User: A phenylalanine on a strand, with aliphatic side chains, histidines and lysines nearby, marks this site on a HIT domain-containing protein from Mycolicibacterium madagascariense.

The target is: MVVKTDLVAAFFPKEPATLGHTLVVPLKHIPDIWSVDDEYAAALMAVTREVAGAVRSAFEPEGLNIIQSNGEAATQTVDHLHVHVVPRWSGDDIGPIWPSGSSIDDASLDSALARLRATMAGAR

The starting nanobody is: QVQLVESGGGLVQAGGSLRLSCAASGSISGFTILGWYRQAPGKQRELVAAILLDVGTDYADSVKGRFTLSRDNAKNTVYLQMNSLKPEDTAVYYCNVELDGEYWGQGTQVTVSS

This is the structural model for those sequences.
Amino acid sequence: MVVKTDLVAAFFPKEPATLGHTLVVPLKHIPDIWSVDDEYAAALMAVTREVAGAVRSAFEPEGLNIIQSNGEAATQTVDHLHVHVVPRWSGDDIGPIWPSGSSIDDASLDSALARLRATMAGAR
Amino acid sequence: QVQLVESGGGLVQAGGSLRLSCAASGSISGFTILGWYRQAPGKQRELVAAILLDVGTDYADSVKGRFTLSRDNAKNTVYLQMNSLKPEDTAVYYCNVELDGEYWGQGTQVTVSS
Repeated sequence: MVVKTDLVAAFFPKEPATLGHTLVVPLKHIPDIWSVDDEYAAALMAVTREVAGAVRSAFEPEGLNIIQSNGEAATQTVDHLHVHVVPRWSGDDIGPIWPSGSSIDDASLDSALARLRATMAGAR
Repeated sequence: QVQLVESGGGLVQAGGSLRLSCAASGSISGFTILGWYRQAPGKQRELVAAILLDVGTDYADSVKGRFTLSRDNAKNTVYLQMNSLKPEDTAVYYCNVELDGEYWGQGTQVTVSS
């Protein structure tokens, strides 16, 4: 156990991706980002930031990813929201996470922006 | 509500072994934390061993290589195999689960004589 609060715990996975890889999780069952309430979302982010700072100081990584995955397409395998704090080094076993280019045209981007703005306005 | 009942504690000579069991009265599937804490006289309760979301396992440094955590999901039971016991392992051992809240057993005494 790296840290435990009333709402959140942080700990090492059994099979870490890099040295210092840490998980941050809510202490009640919350499956994904669409299920989390404001209280737990705030607590998760606060502990994630604290853990990221500690990982940076302890292991001196060249970079760090914060990854939270929702659904099989995003490689979620555990049905409980978990935030990965992943220290990174050049040549580590994770490799690149972004595609080398974009295949999405400008018309599709304009349409996507308009649709997202409309959805955000209806939600607010 | 979940009730936790520990068993398997007792008196053992140094270098001996014990196996602790913790039986849950209901399903503990979906736990965040499932494991064992201990408290020695005059000390704070400390984590001994835990399973974390089925993706993590944590052991206190003082018990690594000597203690093994396991479980039987069909019986809603978690076990602590304690080998190469030392007098410093003398404590009350508590079963713990984090679900929709924190649940504790009443504890089982482990006493290791030199």

With each chain numbered sequentially, not by an antibody scheme, how do they meet?

Advisor: Every structure and outcome here is a computed prediction, not a measurement. In CDR1, binder T32 and I33 rest on target L27, and I33 also reaches target M1 and K4. In CDR2, L52 and L53 meet that phenylalanine, target F11, while V55 and D58 hydrogen-bond to the target backbone. In CDR3, E102 forms a salt bridge with target K4.

User: Characterise the binding outcome of L52T.

Advisor: Improved binding is predicted. The smaller, more polar threonine keeps leucine's contact with target F11, while binder L53 loses its own. These contacts leave the gain unexplained. The variant becomes the parent sequence, on which the next step builds.

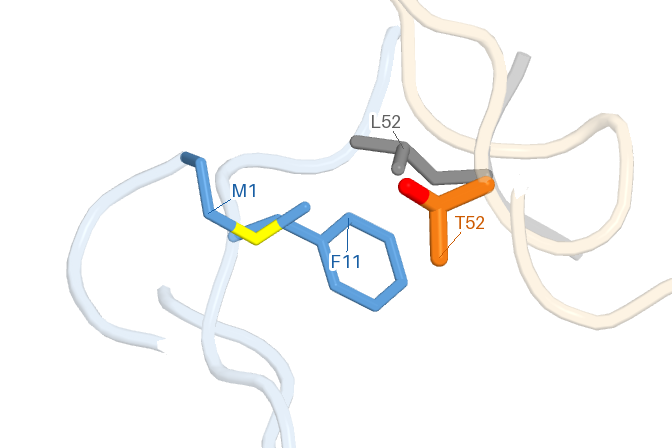
L52T beside target M1 and F11, with the old side chain gray, the new one orange and target residues blue. Here and below, any dashes link polar atoms that lie close in one sampled model; some don't hold up in repeat predictions, and the text doesn't count them.

User: Evaluate the effect of T52L, E98D and E102D on affinity.

Advisor: Predicted affinity decreases sharply, and no reliable pose emerges. This undoes the threonine change and shortens two CDR3 glutamates that pair with target K4. Lost reach may matter, but no change is isolated. The parent sequence stays.

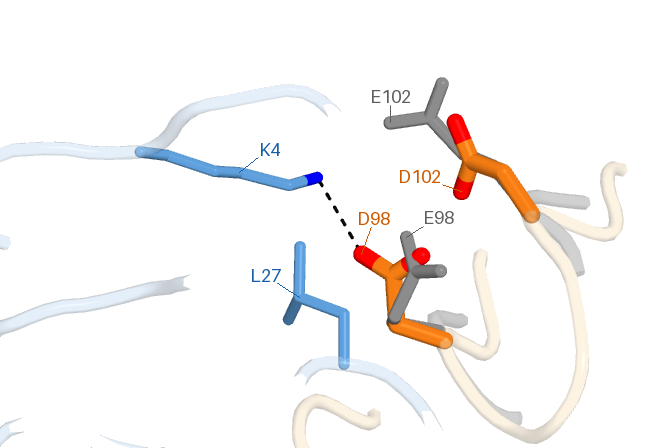
E98D and E102D with target K4 and L27.

User: Does D54S with L99D favour binding or disfavour it?

Advisor: It strongly disfavours predicted binding, leaving no dependable pose, and is dropped. Binder D54 bonds to target K14 through its own backbone, and L99 in CDR3 only grazes target L27 and K28, so the old contacts explain little.

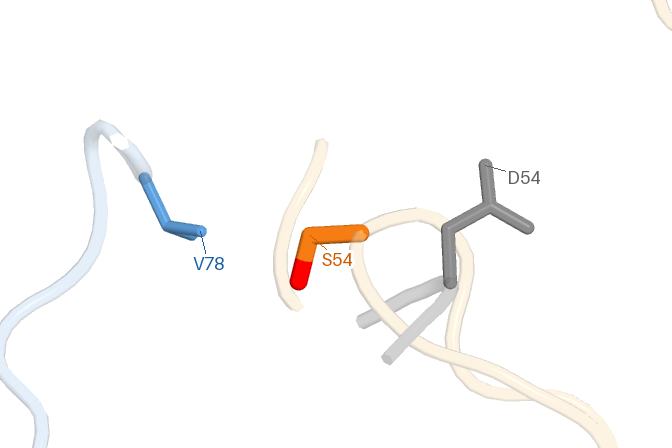
D54S laid onto the parent's pose, near target V78.

User: Is the V55L variant a poorer binder than the parent sequence?

Advisor: No, it is predicted to be better, and is carried forward. Leucine keeps valine's contact with target F11 and its backbone bond to target K14, and adds target L23, V78 and H82. The longer side chain probably buries more nonpolar surface.

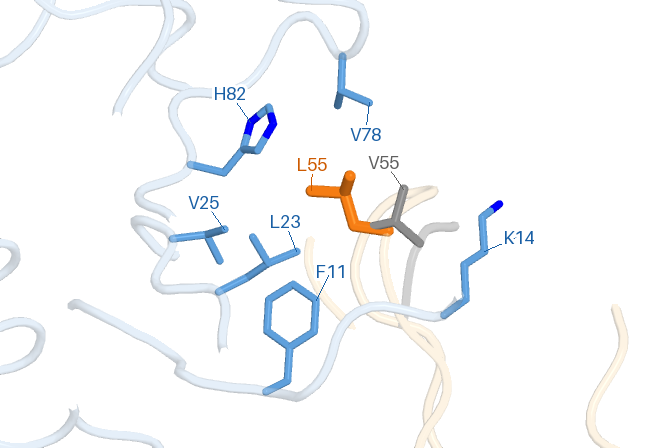
V55L among target F11, K14, L23, V78 and H82.

User: Describe the binding consequence of I33Y.

Advisor: Steep predicted decline, so isoleucine stays. It nestles against target M1, K4 and L27, whereas the tyrosine variant cannot be placed reliably. The ring may be too large for that space.

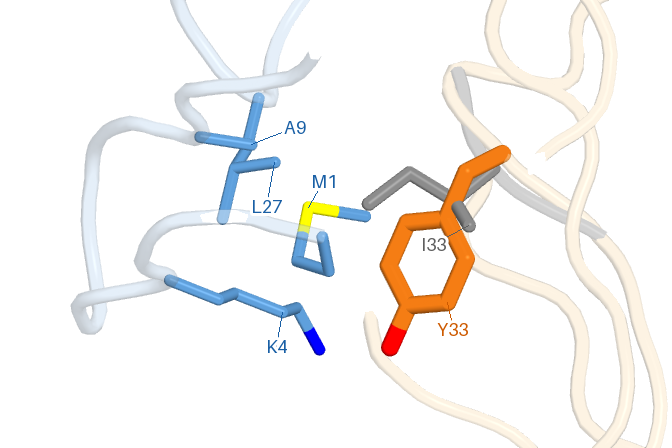
I33Y laid onto the parent's pose, with target M1, K4, A9 and L27.

User: Describe how the I33W variant binds compared with the parent sequence.

Advisor: It is modelled to bind far more weakly, without a settled pose, and is discarded. Tryptophan is bulkier still, which supports the inference that isoleucine's niche has little room for aromatic rings.

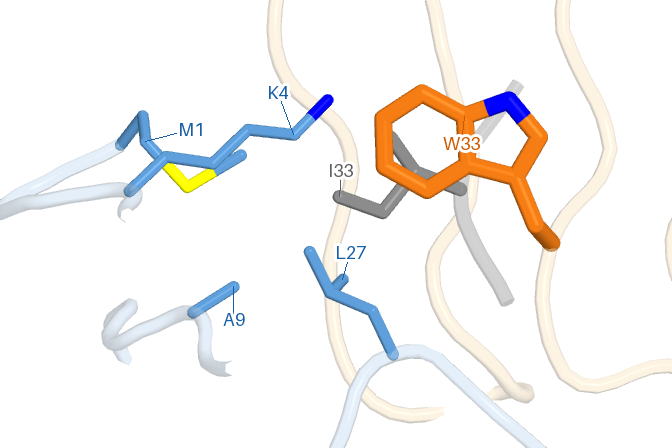
I33W with target M1, K4, A9 and L27.

User: Characterise the outcome of T32V with T57M.

Advisor: Improved binding is expected, and both are kept. Valine gives up threonine's hydrogen bond to the target L27 backbone but lies against both L27 and K28. In CDR2, T57 only brushes target F12, whereas methionine leans on target K14. Binder D100 also gains a backbone bond to target L27 and contact with K28. Added packing plausibly helps, though neither change can take sole credit.

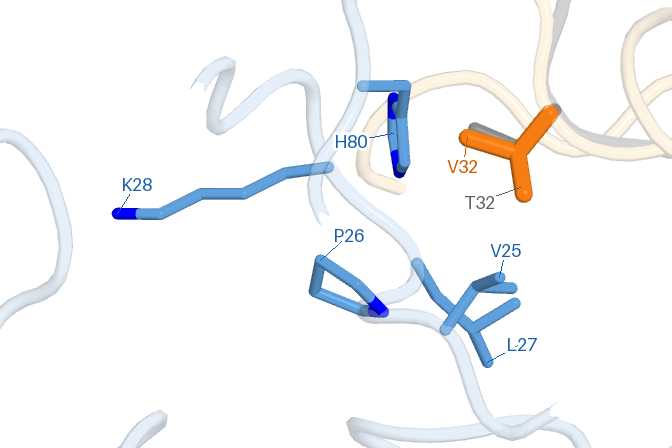
T32V near target V25, P26, L27, K28 and H80.

User: Evaluate the effect of D54W on affinity.

Advisor: Computed affinity falls greatly, so aspartate stays. In place of the backbone bond to target K14, tryptophan contacts target F11, L23, V25, V78, H80 and H82. However, the pose shifts: binder V32 loses target K28, and binder I33 loses target K4 and L27. Accommodating the ring seems to pull CDR1 out of place.

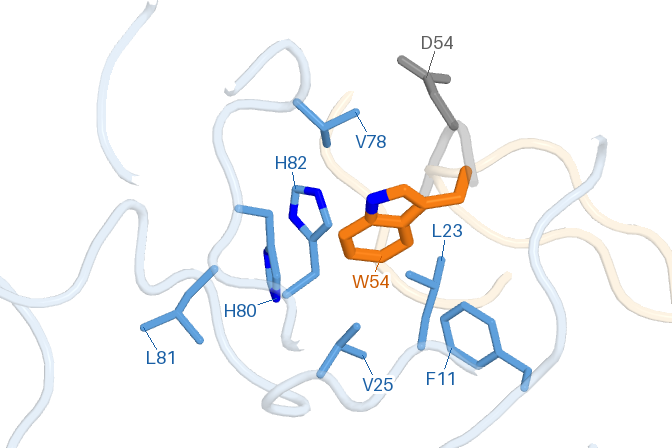
D54W among target F11, L23, V25, V78, H80 and H82.

User: Do V32A, I33L and G56N together favour binding or disfavour it?

Advisor: They heavily disfavour it in the prediction, and none is kept. Alanine loses target K28, leucine retains isoleucine's partners, and asparagine, replacing a scarcely engaged CDR2 glycine, bonds to the target F12 backbone and touches K14. The binder shifts and gains contacts elsewhere, but its L55 loses target F11, L23 and the K14 backbone bond, which may outweigh those gains.

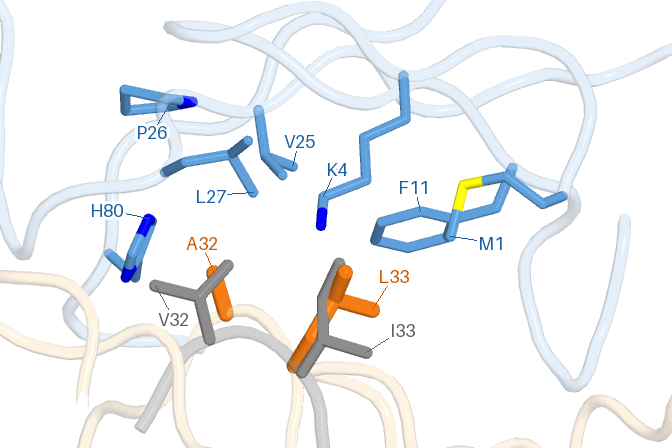
I33L and V32A with target M1, K4, V25 and L27.

User: Is the variant with I33E, L55E and G56P a poorer binder?

Advisor: Yes, it is predicted to be far poorer, has no trustworthy pose, and is set aside. Charges replace two hydrophobic contact residues, and proline restricts a flexible backbone. Any of these could be responsible.

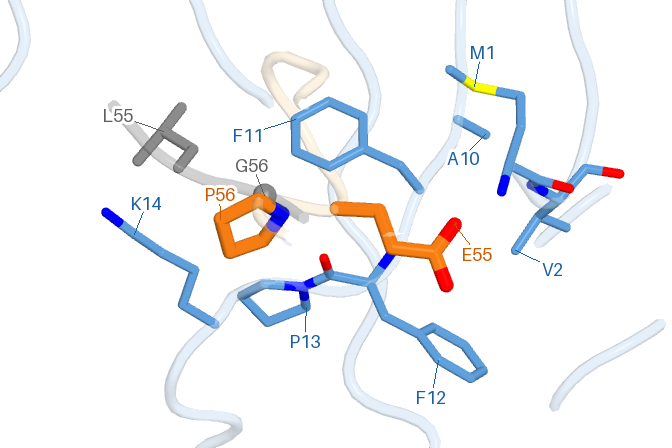
L55E and G56P laid onto the parent's pose, near target F11, F12, P13 and K14.

User: Describe the binding consequence of E102D alone, briefly.

Advisor: Essentially none is predicted. The shorter acid loses its salt bridge to target K4, and binder D100 releases target L27 and K28. Binder D54 gains a salt bridge to target K14, perhaps compensating. The parent sequence stands.

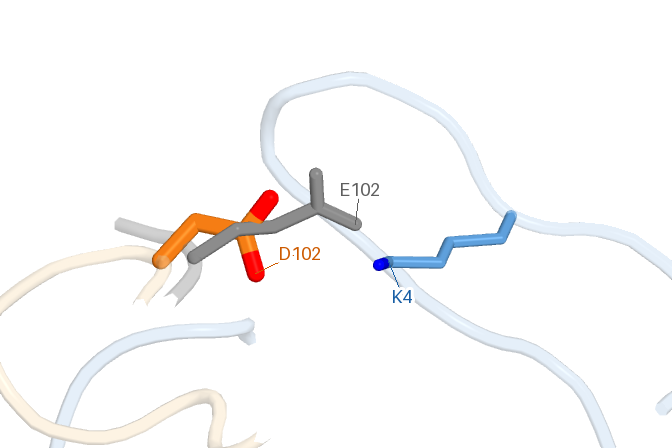
E102D with target K4.

User: How does the E98T variant bind compared with the parent sequence?

Advisor: It is expected to bind about as well, and is not adopted at this step. Threonine keeps the contact with target L27 but loses the salt bridge to K4, and binder D100 again lets go. That bridge appears dispensable.

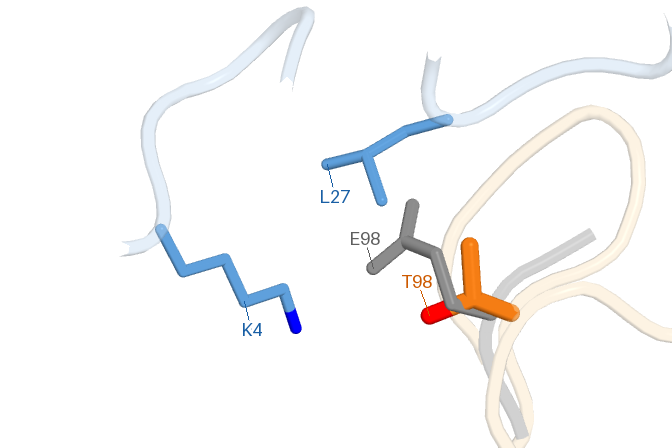
E98T with target K4 and L27.

User: Characterise the outcome of I33V with D58L.

Advisor: Severely impaired binding is predicted, so both are dropped. The shorter valine touches target M1 but no longer K4 or L27. Leucine still meets target M1, but its side chain cannot make aspartate's hydrogen bond to that backbone. Either loss could matter.

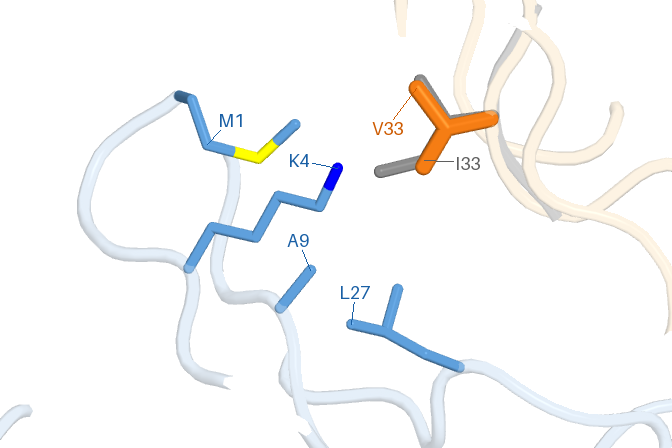
I33V with target M1, K4, A9 and L27.

User: Evaluate the effect of E98T, L99R and E102D on affinity.

Advisor: Predicted affinity increases, and all three enter the parent sequence. Target K4 now has a hydrogen bond from T98 and a salt bridge from D102 in place of the glutamate bridges. R99, like leucine, hardly reaches target L27. Since E98T and E102D are each about neutral alone, the gain presumably comes from arginine or from the combination.

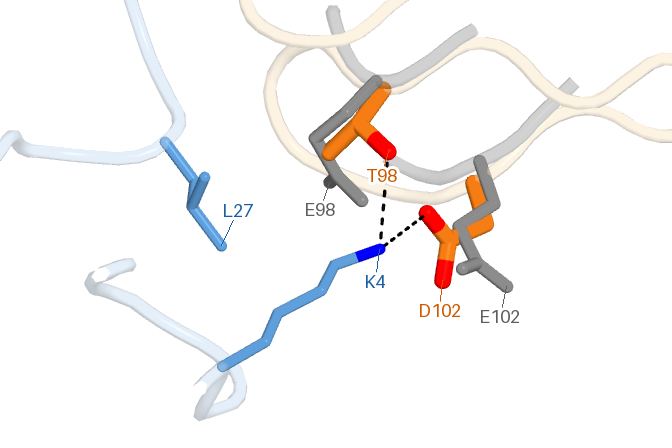
E98T and E102D with target K4 and L27.

User: Does T52N with L53I favour binding or disfavour it?

Advisor: It strongly disfavours modelled binding and is not retained. Asparagine still touches target F11, while isoleucine keeps target H80 but trades V25 for F11. Binder V32 gains target H80, and binder T98 loses its bond to target K4. Altered CDR2 packing may disturb the wider interface.

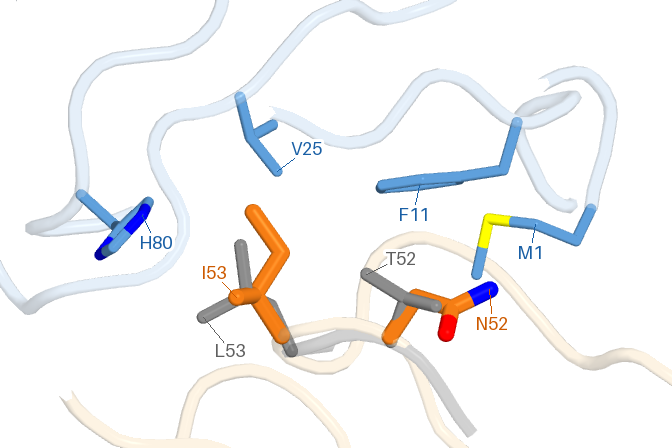
L53I and T52N with target M1, F11, V25 and H80.

User: Is the variant with L53Q and D102W a poorer binder?

Advisor: Yes, much poorer by prediction, with no credible pose, so the parent sequence stays. Glutamine puts a polar group where leucine meets target V25 and H80, and tryptophan removes the charge facing target K4. Their effects cannot be separated.

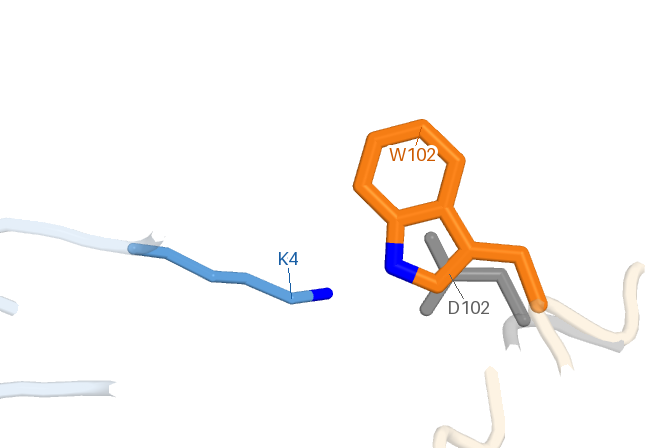
D102W laid onto the parent's pose, beside target K4.

User: Briefly describe the binding consequence of L55V with G56S.

Advisor: A large predicted decline, so neither is kept. Valine retains target F11 and the K14 backbone bond but loses target L23, V78 and H82, consistent with the earlier V55L step. Serine adds packing on target F11 and a bond to the F12 backbone, yet may carry its own cost.

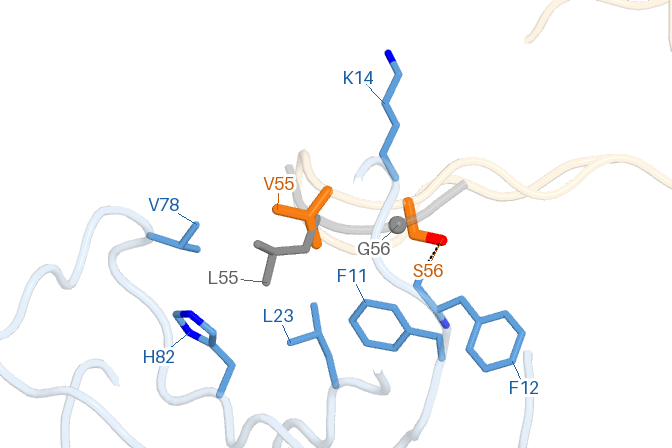
L55V and G56S with target F11, F12, K14, L23, V78 and H82.

User: Which design comes out best overall?

Advisor: The one carrying T32V, L52T, V55L, T57M, E98T, L99R and E102D. It is predicted to bind far better than the start, with a confidently modelled interface.

Its sequence is: QVQLVESGGGLVQAGGSLRLSCAASGSISGFVILGWYRQAPGKQRELVAAITLDLGMDYADSVKGRFTLSRDNAKNTVYLQMNSLKPEDTAVYYCNVTRDGDYWGQGTQVTVSS

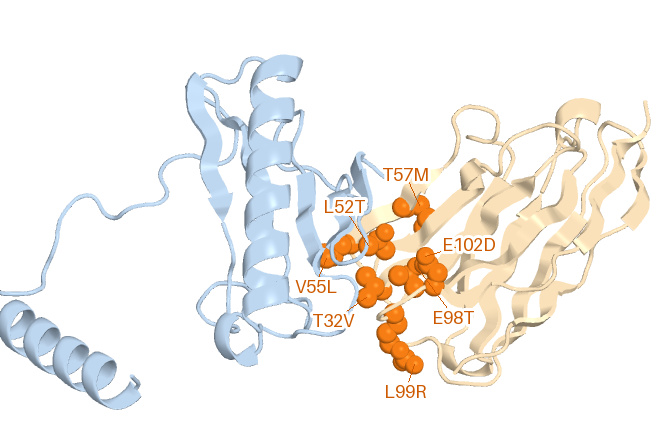
The final complex, with the target pale blue, the binder pale orange and side chains that differ from the start as orange spheres.

User: What does this target want from a binder?

Advisor: The predictions favour moderately sized aliphatic side chains at the core. In CDR1, V32 covers target L27 and K28, and I33 fits against target M1, K4 and L27. In CDR2, L53 meets target V25 and H80, while L55 spans target F11, L23, V78 and H82. Threonine is preferred to leucine at binder position 52.

Polar contacts complete the interface: binder T98 and D102 engage target K4, D58 bonds to the target M1 backbone, and the backbones of L55 and D100 pair with target K14 and L27 respectively.

The predictions argue against large aromatics at binder position 33, tryptophan at 54 and shortening L55 to valine. Keeping binder G56 looks prudent, although its replacements come only alongside other changes. New contacts appear to be a poor trade when they displace I33 or L55.